The target is a FaeA/PapI family transcriptional regulator from Escherichia coli, possibly a single domain of it. The binding site combines helical surfaces with a strand and neighbouring loops, and the binder is a 118-residue nanobody (VHH).

Target sequence: MNKNIAENIISFMEGQKKSAGRTFFSSREIAGAISLTVHQVRTGLEMLQAAGVVEKVKVRGENAWRWYLF

Starting nanobody: EVQLQASGGGLVQPGGSLRLSCAASGITSSSYRMSWYRQAPGKQREVVATIYGKGYTYYQDSVEGRFTISRDMAKNTVYLQMNSLKPEDTAVYFCNARNGPSEDGDYWGQGTQVTVSS

Here is the predicted structure of the unmutated complex.
Amino acid sequence: MNKNIAENIISFMEGQKKSAGRTFFSSREIAGAISLTVHQVRTGLEMLQAAGVVEKVKVRGENAWRWYLF
Amino acid sequence: EVQLQASGGGLVQPGGSLRLSCAASGITSSSYRMSWYRQAPGKQREVVATIYGKGYTYYQDSVEGRFTISRDMAKNTVYLQMNSLKPEDTAVYFCNARNGPSEDGDYWGQGTQVTVSS
Repeated sequence: MNKNIAENIISFMEGQKKSAGRTFFSSREIAGAISLTVHQVRTGLEMLQAAGVVEKVKVRGENAWRWYLF
Repeated sequence: EVQLQASGGGLVQPGGSLRLSCAASGITSSSYRMSWYRQAPGKQREVVATIYGKGYTYYQDSVEGRFTISRDMAKNTVYLQMNSLKPEDTAVYFCNARNGPSEDGDYWGQGTQVTVSS
């Protein structure tokens, strides 16, 4: 069964929150973890943001955005 | 304070149906995300289904097509309709709420037992 990119992103982020307590992720680390390109992951995250599933946040003191899963 | 009350569990035969309910209080925003998790004896707790603030839904592969998560905004209640139940669905089911990134806490309800057995 095919699982779309968005569902793979959610499954990864849920797993990391459970096992490692992580709440904020970069597009690059998600892409590396689920073996997709950064472009594919960014596209999936933008769709998920429009759907209210994730939120882009700017972490204080960092020069990059991070993604939060509700 | 957020409080979640789960109900609707029971004993059913394989192929049967159940509807779980999770009544929420203390939530003042429709943007919160609600999930159902389950835990079978000797296994880790796992996500079953999630409904996000704008209505996007997510299902674990093993339940997709059989389970449906839905929300009644007027009652502040989330449901899990479970059809075509299998013995493998036997577990304690928990509801969970999450509001946003400013406070990184989950709120958990008490579990409700679902047993699928002939």

Numbering runs sequentially along each chain rather than following an antibody scheme. Every complex here is modelled, so structures and binding outcomes are predictions, not measurements. Each design makes replacements in the template, meaning the best nanobody so far.

## Design 1: R98Y

With R98Y, predicted binding improves on the starting nanobody. In CDR3, R98 forms a salt bridge with target E14 and a hydrogen bond to the F70 backbone, but sits against the similarly charged K17. Tyrosine keeps only the packing against F70, while binder Y58 gains a hydrogen bond to target S11. Relief of repulsion may outweigh the lost bonds. This becomes the template.

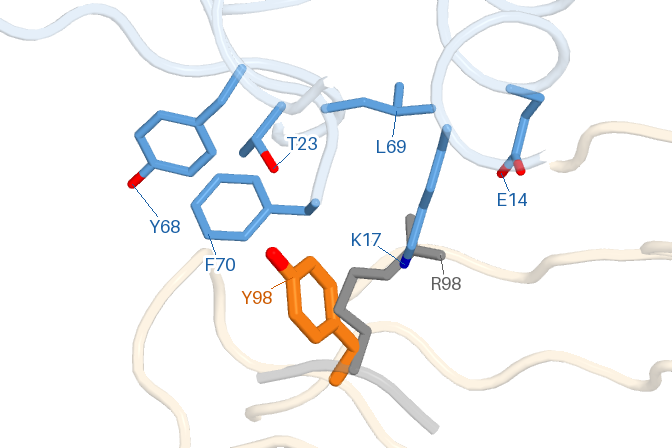
R98Y near target E14, K17 and F70, with the old side chain gray, the new one orange and target residues blue. Throughout, dashed lines are the polar contacts of just the one model drawn; the discussion ignores those that don't recur across predictions.

## Design 2: Y52S/Y58S/Y59W/N99Q

The model suggests that Y52S/Y58S/Y59W/N99Q severely hinders recognition. No reliable pose emerges. In the template's CDR2, Y52 covers target V53, L69 and F70, and Y58 covers I10, while the other two positions contribute little contact. Small serines probably leave that nonpolar surface bare, though no replacement is isolated.

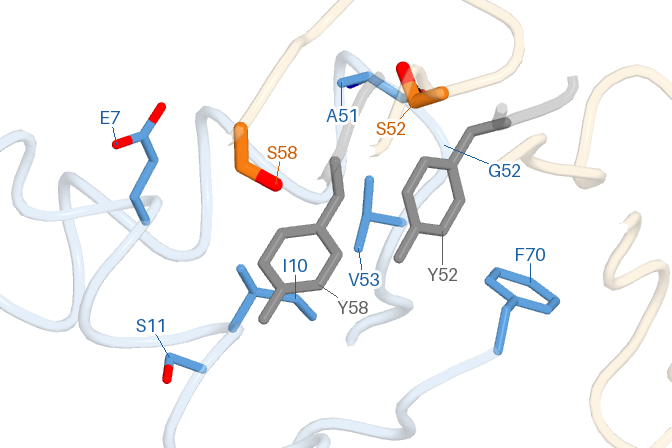
Y52S and Y58S near target I10, V53 and F70.

## Design 3: Y58I

The binder bearing Y58I is predicted to stick far worse than the template. Isoleucine still touches target I10 but cannot hydrogen-bond to S11, and binder Y56 loses I10. Branching close to the backbone may disturb the neighbouring ring's fit.

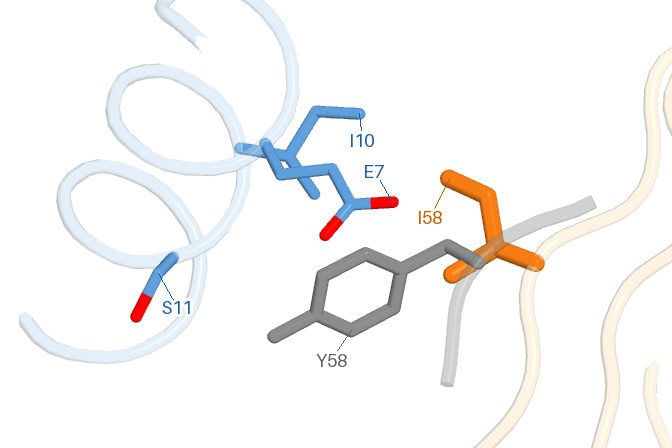
Y58I beside target E7, I10 and S11.

## Design 4: Y56D/P101W

Here's what Y56D/P101W does: it sharply lowers predicted affinity. The complex cannot be modelled confidently. Y56 normally rests on target I10, L48, A51 and V53, a greasy patch ill suited to aspartate. In CDR3, tryptophan may crowd the place where compact P101 meets target T23, F24 and Y68.

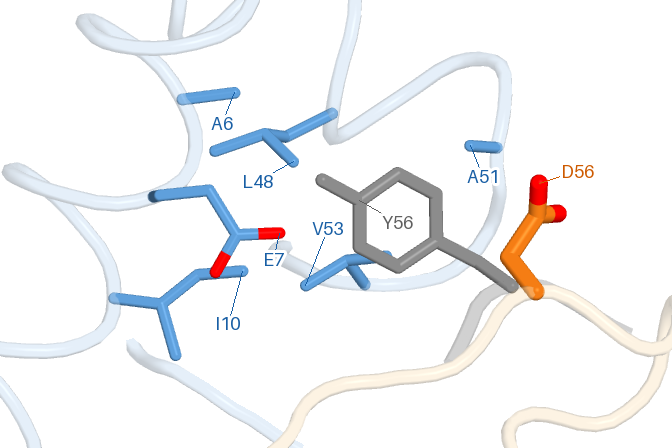
Y56D near target I10, L48 and V53, with the variant laid onto the earlier pose.

## Design 5: Y52K/K54W/Y58M/G100I

Due to Y52K/K54W/Y58M/G100I, the modelled interaction is badly undermined. Without a dependable pose, the cause is uncertain. The set swaps a ring for a charge over target V53 and removes the lysine that hydrogen-bonds to the target A50 backbone. It also drops the tyrosine on target I10 and enlarges a CDR3 glycine.

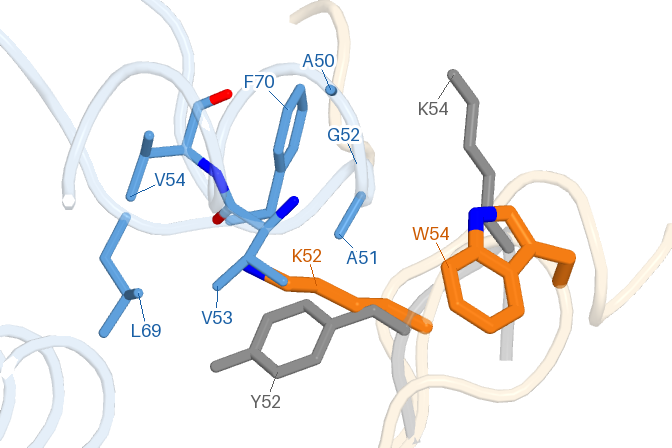
Y52K and K54W near target A50, V53 and F70, with the variant laid onto the earlier pose.

## Design 6: Y52W/Y56F

With Y52W/Y56F, predicted binding deteriorates. Tryptophan reaches target I10 and hydrogen-bonds to the F70 backbone, but gives up packing against F70. F56 loses target A51, and binder Y58 loses its bond to S11. Both rings remain engaged, so the cost may lie in how they fit with their neighbours.

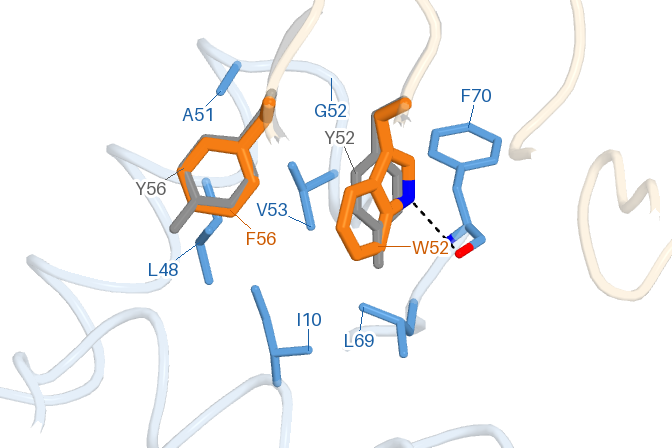
Y52W and Y56F near target I10, V53 and F70.

## Design 7: S31N/G53L

The model suggests that S31N/G53L enhances recognition. Neither original residue touches the target steadily, and N31 in CDR1 doesn't either. L53 in CDR2 adds nonpolar contact with target F70, a plausible but unisolated source of the gain. Both replacements join the template.

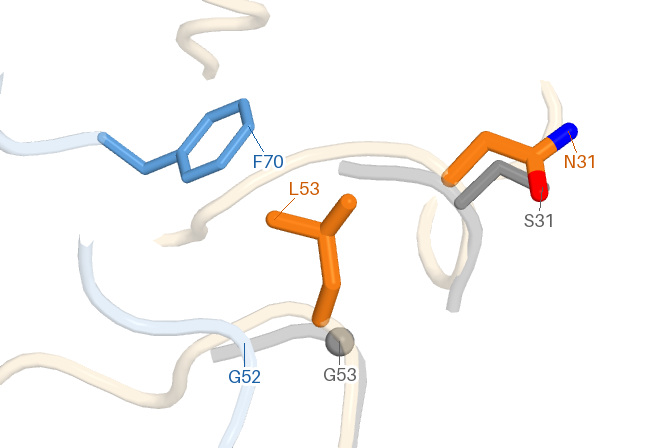
S31N and G53L near target G52 and F70.

## Design 8: Y56F/Y58I

The binder bearing Y56F/Y58I is expected to stick far worse than the new template. I58 keeps target I10, but position 56 retains only V53, losing I10, L48 and A51. As in design 3, isoleucine coincides with poorer packing by its neighbour.

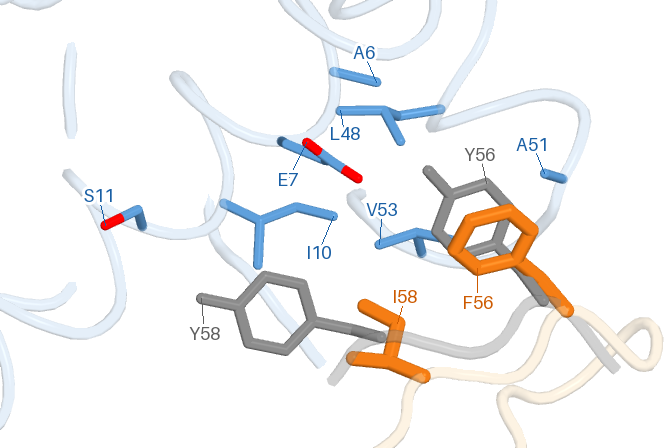
Y56F and Y58I near target I10, L48, A51 and V53.

## Design 9: Y56L/Y58S

Y56L/Y58S cuts predicted affinity steeply. Neither smaller side chain holds a steady contact with the patch around target I10, and binder Y52 slips off L69. Covering this patch seems to take more bulk than the pair supplies.

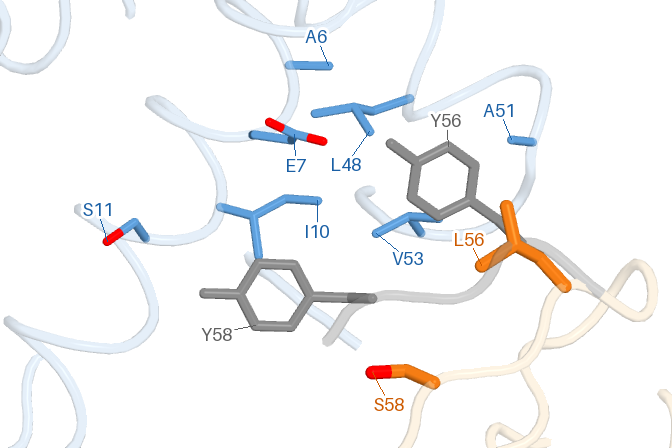
Y56L and Y58S near target I10, L48 and V53.

## Design 10: Y52R/L53M/Y98L/G100T

Due to Y52R/L53M/Y98L/G100T, the computed interaction is greatly weakened. No trustworthy pose results. All four original residues touch target F70, though G100 only grazes it. Removing two aromatic rings there while adding a charge could be responsible.

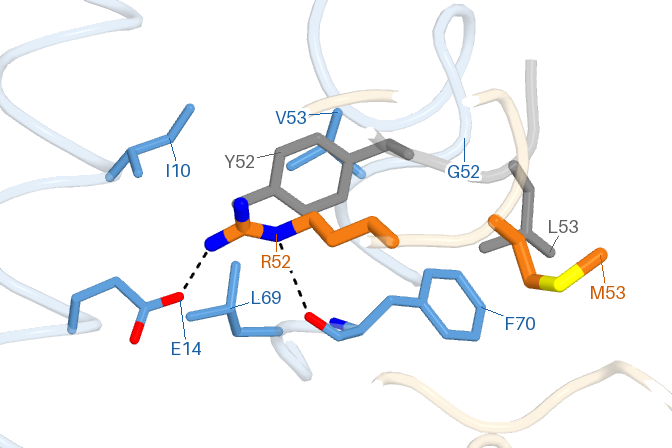
Y52R and L53M near target V53, L69 and F70.

## Design 11: Y98R

With Y98R, predicted binding falls far below the template's. Arginine keeps the contact with target F70 but again presses against K17, this time without a salt bridge to E14. Binder P101 also loses target T23. This supports repulsion as arginine's drawback.

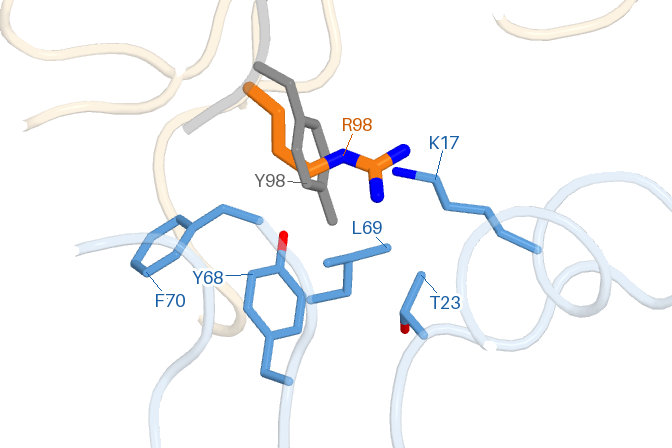
Y98R beside target K17, T23 and F70.

## Design 12: Y52L/L53F

The model suggests that Y52L/L53F strongly impairs recognition. The pose is unresolved. Both positions stay hydrophobic, so greasiness alone seems insufficient. Leucine may not span target V53, L69 and F70 as tyrosine does, or F53 may crowd the site.

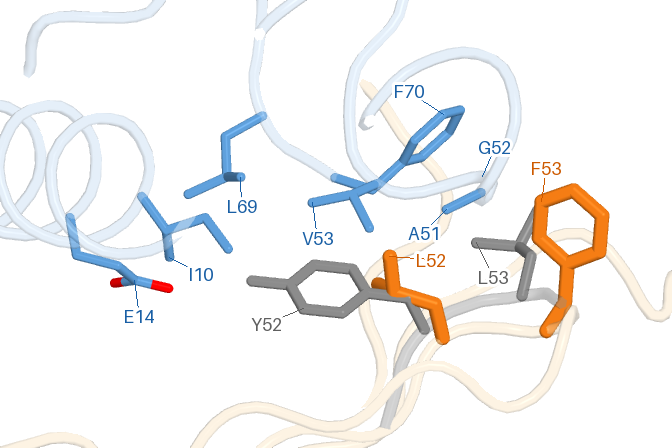
Y52L and L53F near target V53, L69 and F70, with the variant laid onto the earlier pose.

## Design 13: Y98S/N99G

The binder bearing Y98S/N99G is predicted to hold on far less well. Serine loses target F70 and only brushes Y68, while position 99 stays marginal. New contacts with target E14 and E55 don't compensate. Position 98 probably needs bulk as well as neutrality, although glycine may also loosen CDR3.

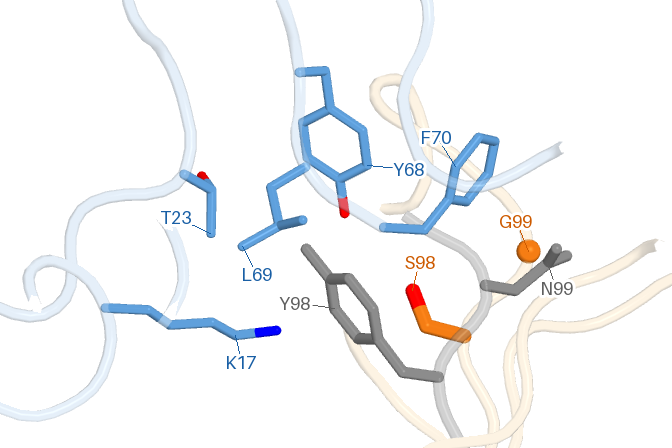
Y98S and N99G near target Y68 and F70.

## Design 14: G100K

Here's what G100K does: it greatly lowers expected affinity. Glycine skims target Y68 and F70, and lysine makes no steady contact. That small difference doesn't explain the drop; the loop may need glycine's backbone freedom.

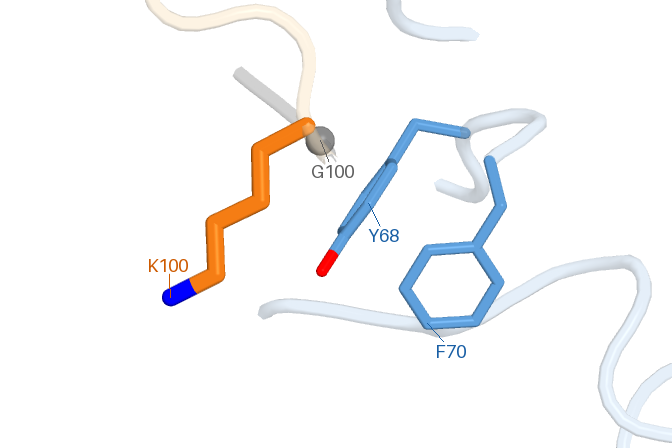
G100K near target Y68 and F70.

## Design 15: Y58I

Due to Y58I, now on the updated template, the predicted interaction is severely undermined. Isoleucine retains target I10, but binder Y56 loses I10 and L48. This template has no bond from Y58 to target S11 to lose, which points to disturbed packing as the recurring problem.

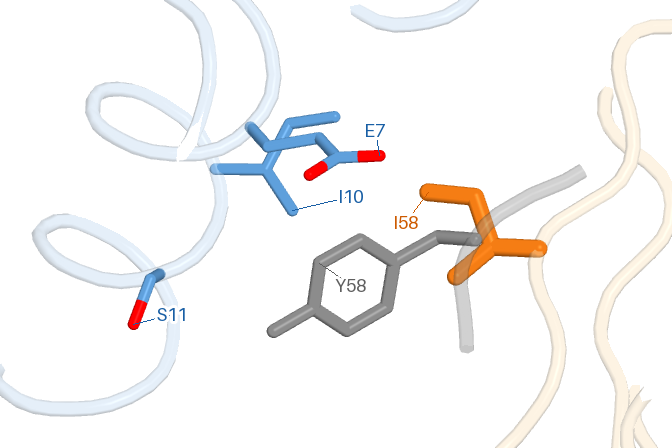
Y58I next to target E7, I10 and S11.

## Design 16: Y52W/Y56F/Y58L/D104S

With Y52W/Y56F/Y58L/D104S, predicted binding improves. W52 trades target L69 for I10, keeps V53 and F70, and hydrogen-bonds to the F70 backbone. F56 retains the whole nonpolar patch and adds target M1, while L58 touches E7 and I10. Position 104 has no steady contact before or after.

Elsewhere, binder N31 engages target G52 and F70, and binder Y98 reaches K17, though L53 leaves F70. Leucine branches further out than isoleucine and may accommodate the rings better. However, the background also differs from design 6, so credit belongs to the combination. All four replacements enter the template.

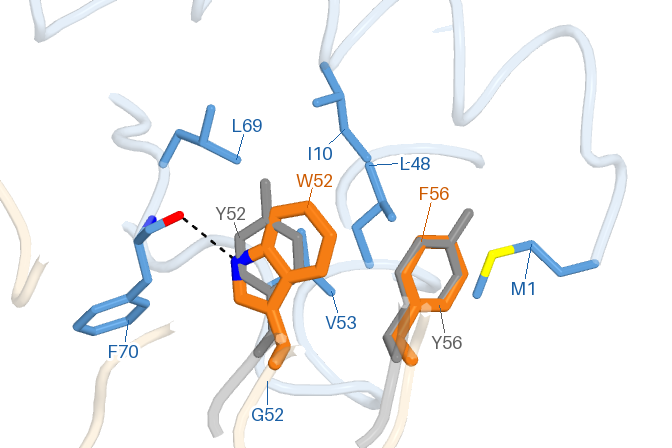
Y52W and Y56F near target M1, I10, L48, V53 and F70.

## Design 17: N31D

The model suggests that N31D hinders recognition. Asparagine hydrogen-bonds to the target G52 backbone and lies against F70, whereas aspartate holds neither contact, plausibly because its side chain cannot donate that bond. Binder D106 also loses its salt bridge with target K17, and packing gained in CDR2 doesn't make up the difference.

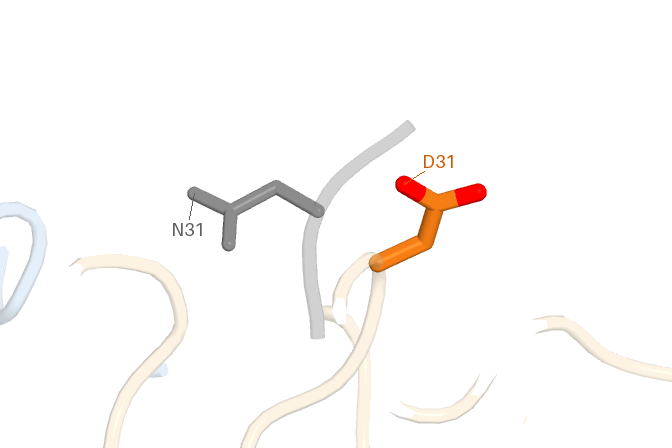
N31D, with the old binder laid onto the new pose and no target residue close enough to draw.

## Design 18: W52Y/K54G/F56Y/S102D

The binder bearing W52Y/K54G/F56Y/S102D is predicted to stick far worse than the template. Y52 loses target I10 and F70, and Y56 keeps only V53. G54 bonds to the target A51 backbone in place of lysine's bond to A50, while position 102 remains peripheral. Salt bridges to target K3, E14 and K17 vanish. Both tyrosines worked in earlier templates, so their fit probably depends on their neighbours.

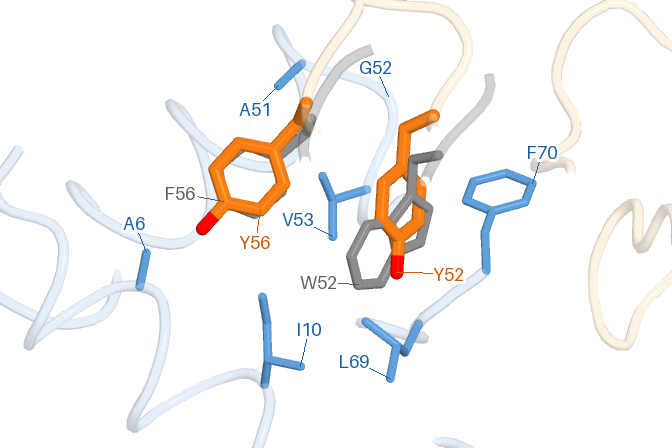
W52Y and F56Y near target I10, V53 and F70.

## What the predictions favor

The best overall is design 16, carrying S31N/Y52W/G53L/Y56F/Y58L/R98Y/D104S. It has a confidently modelled interface and is predicted to bind far better than the start.

Final nanobody: EVQLQASGGGLVQPGGSLRLSCAASGITSSNYRMSWYRQAPGKQREVVATIWLKGFTLYQDSVEGRFTISRDMAKNTVYLQMNSLKPEDTAVYFCNAYNGPSESGDYWGQGTQVTVSS

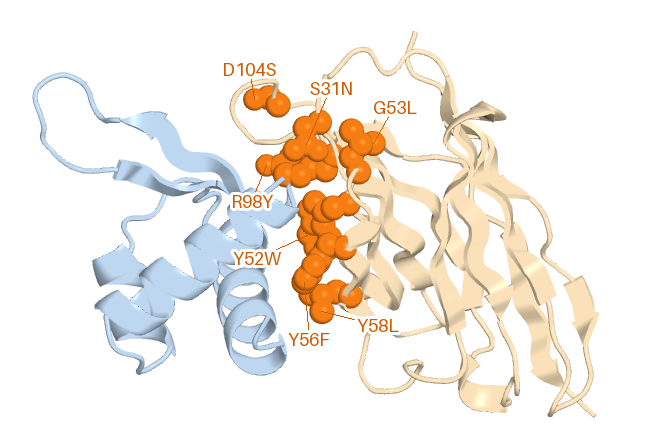
The final complex, with the target pale blue, the binder pale orange and side chains that differ from the start as orange spheres.

The predictions favor covering the target's nonpolar surface around I10, L48, V53 and F70 with aromatic residues at binder positions 52 and 56. W52, F56 and L58 work as a set. Binder position 98 favors a neutral ring beside target F70 and K17, and position 31 favors asparagine over aspartate.

The best model also keeps binder P101 against target T23, F24 and Y68, and binder K54 bonded to the A50 backbone. Binder R33, E64 and D106 pair with target E14, K3 and K17, respectively, though none of these five binder positions is tested alone.

The predictions argue against arginine at binder position 98, isoleucine at 58 and lysine at 100. Every design with a non-aromatic residue at 52 or 56 also fares far worse, although always alongside other replacements.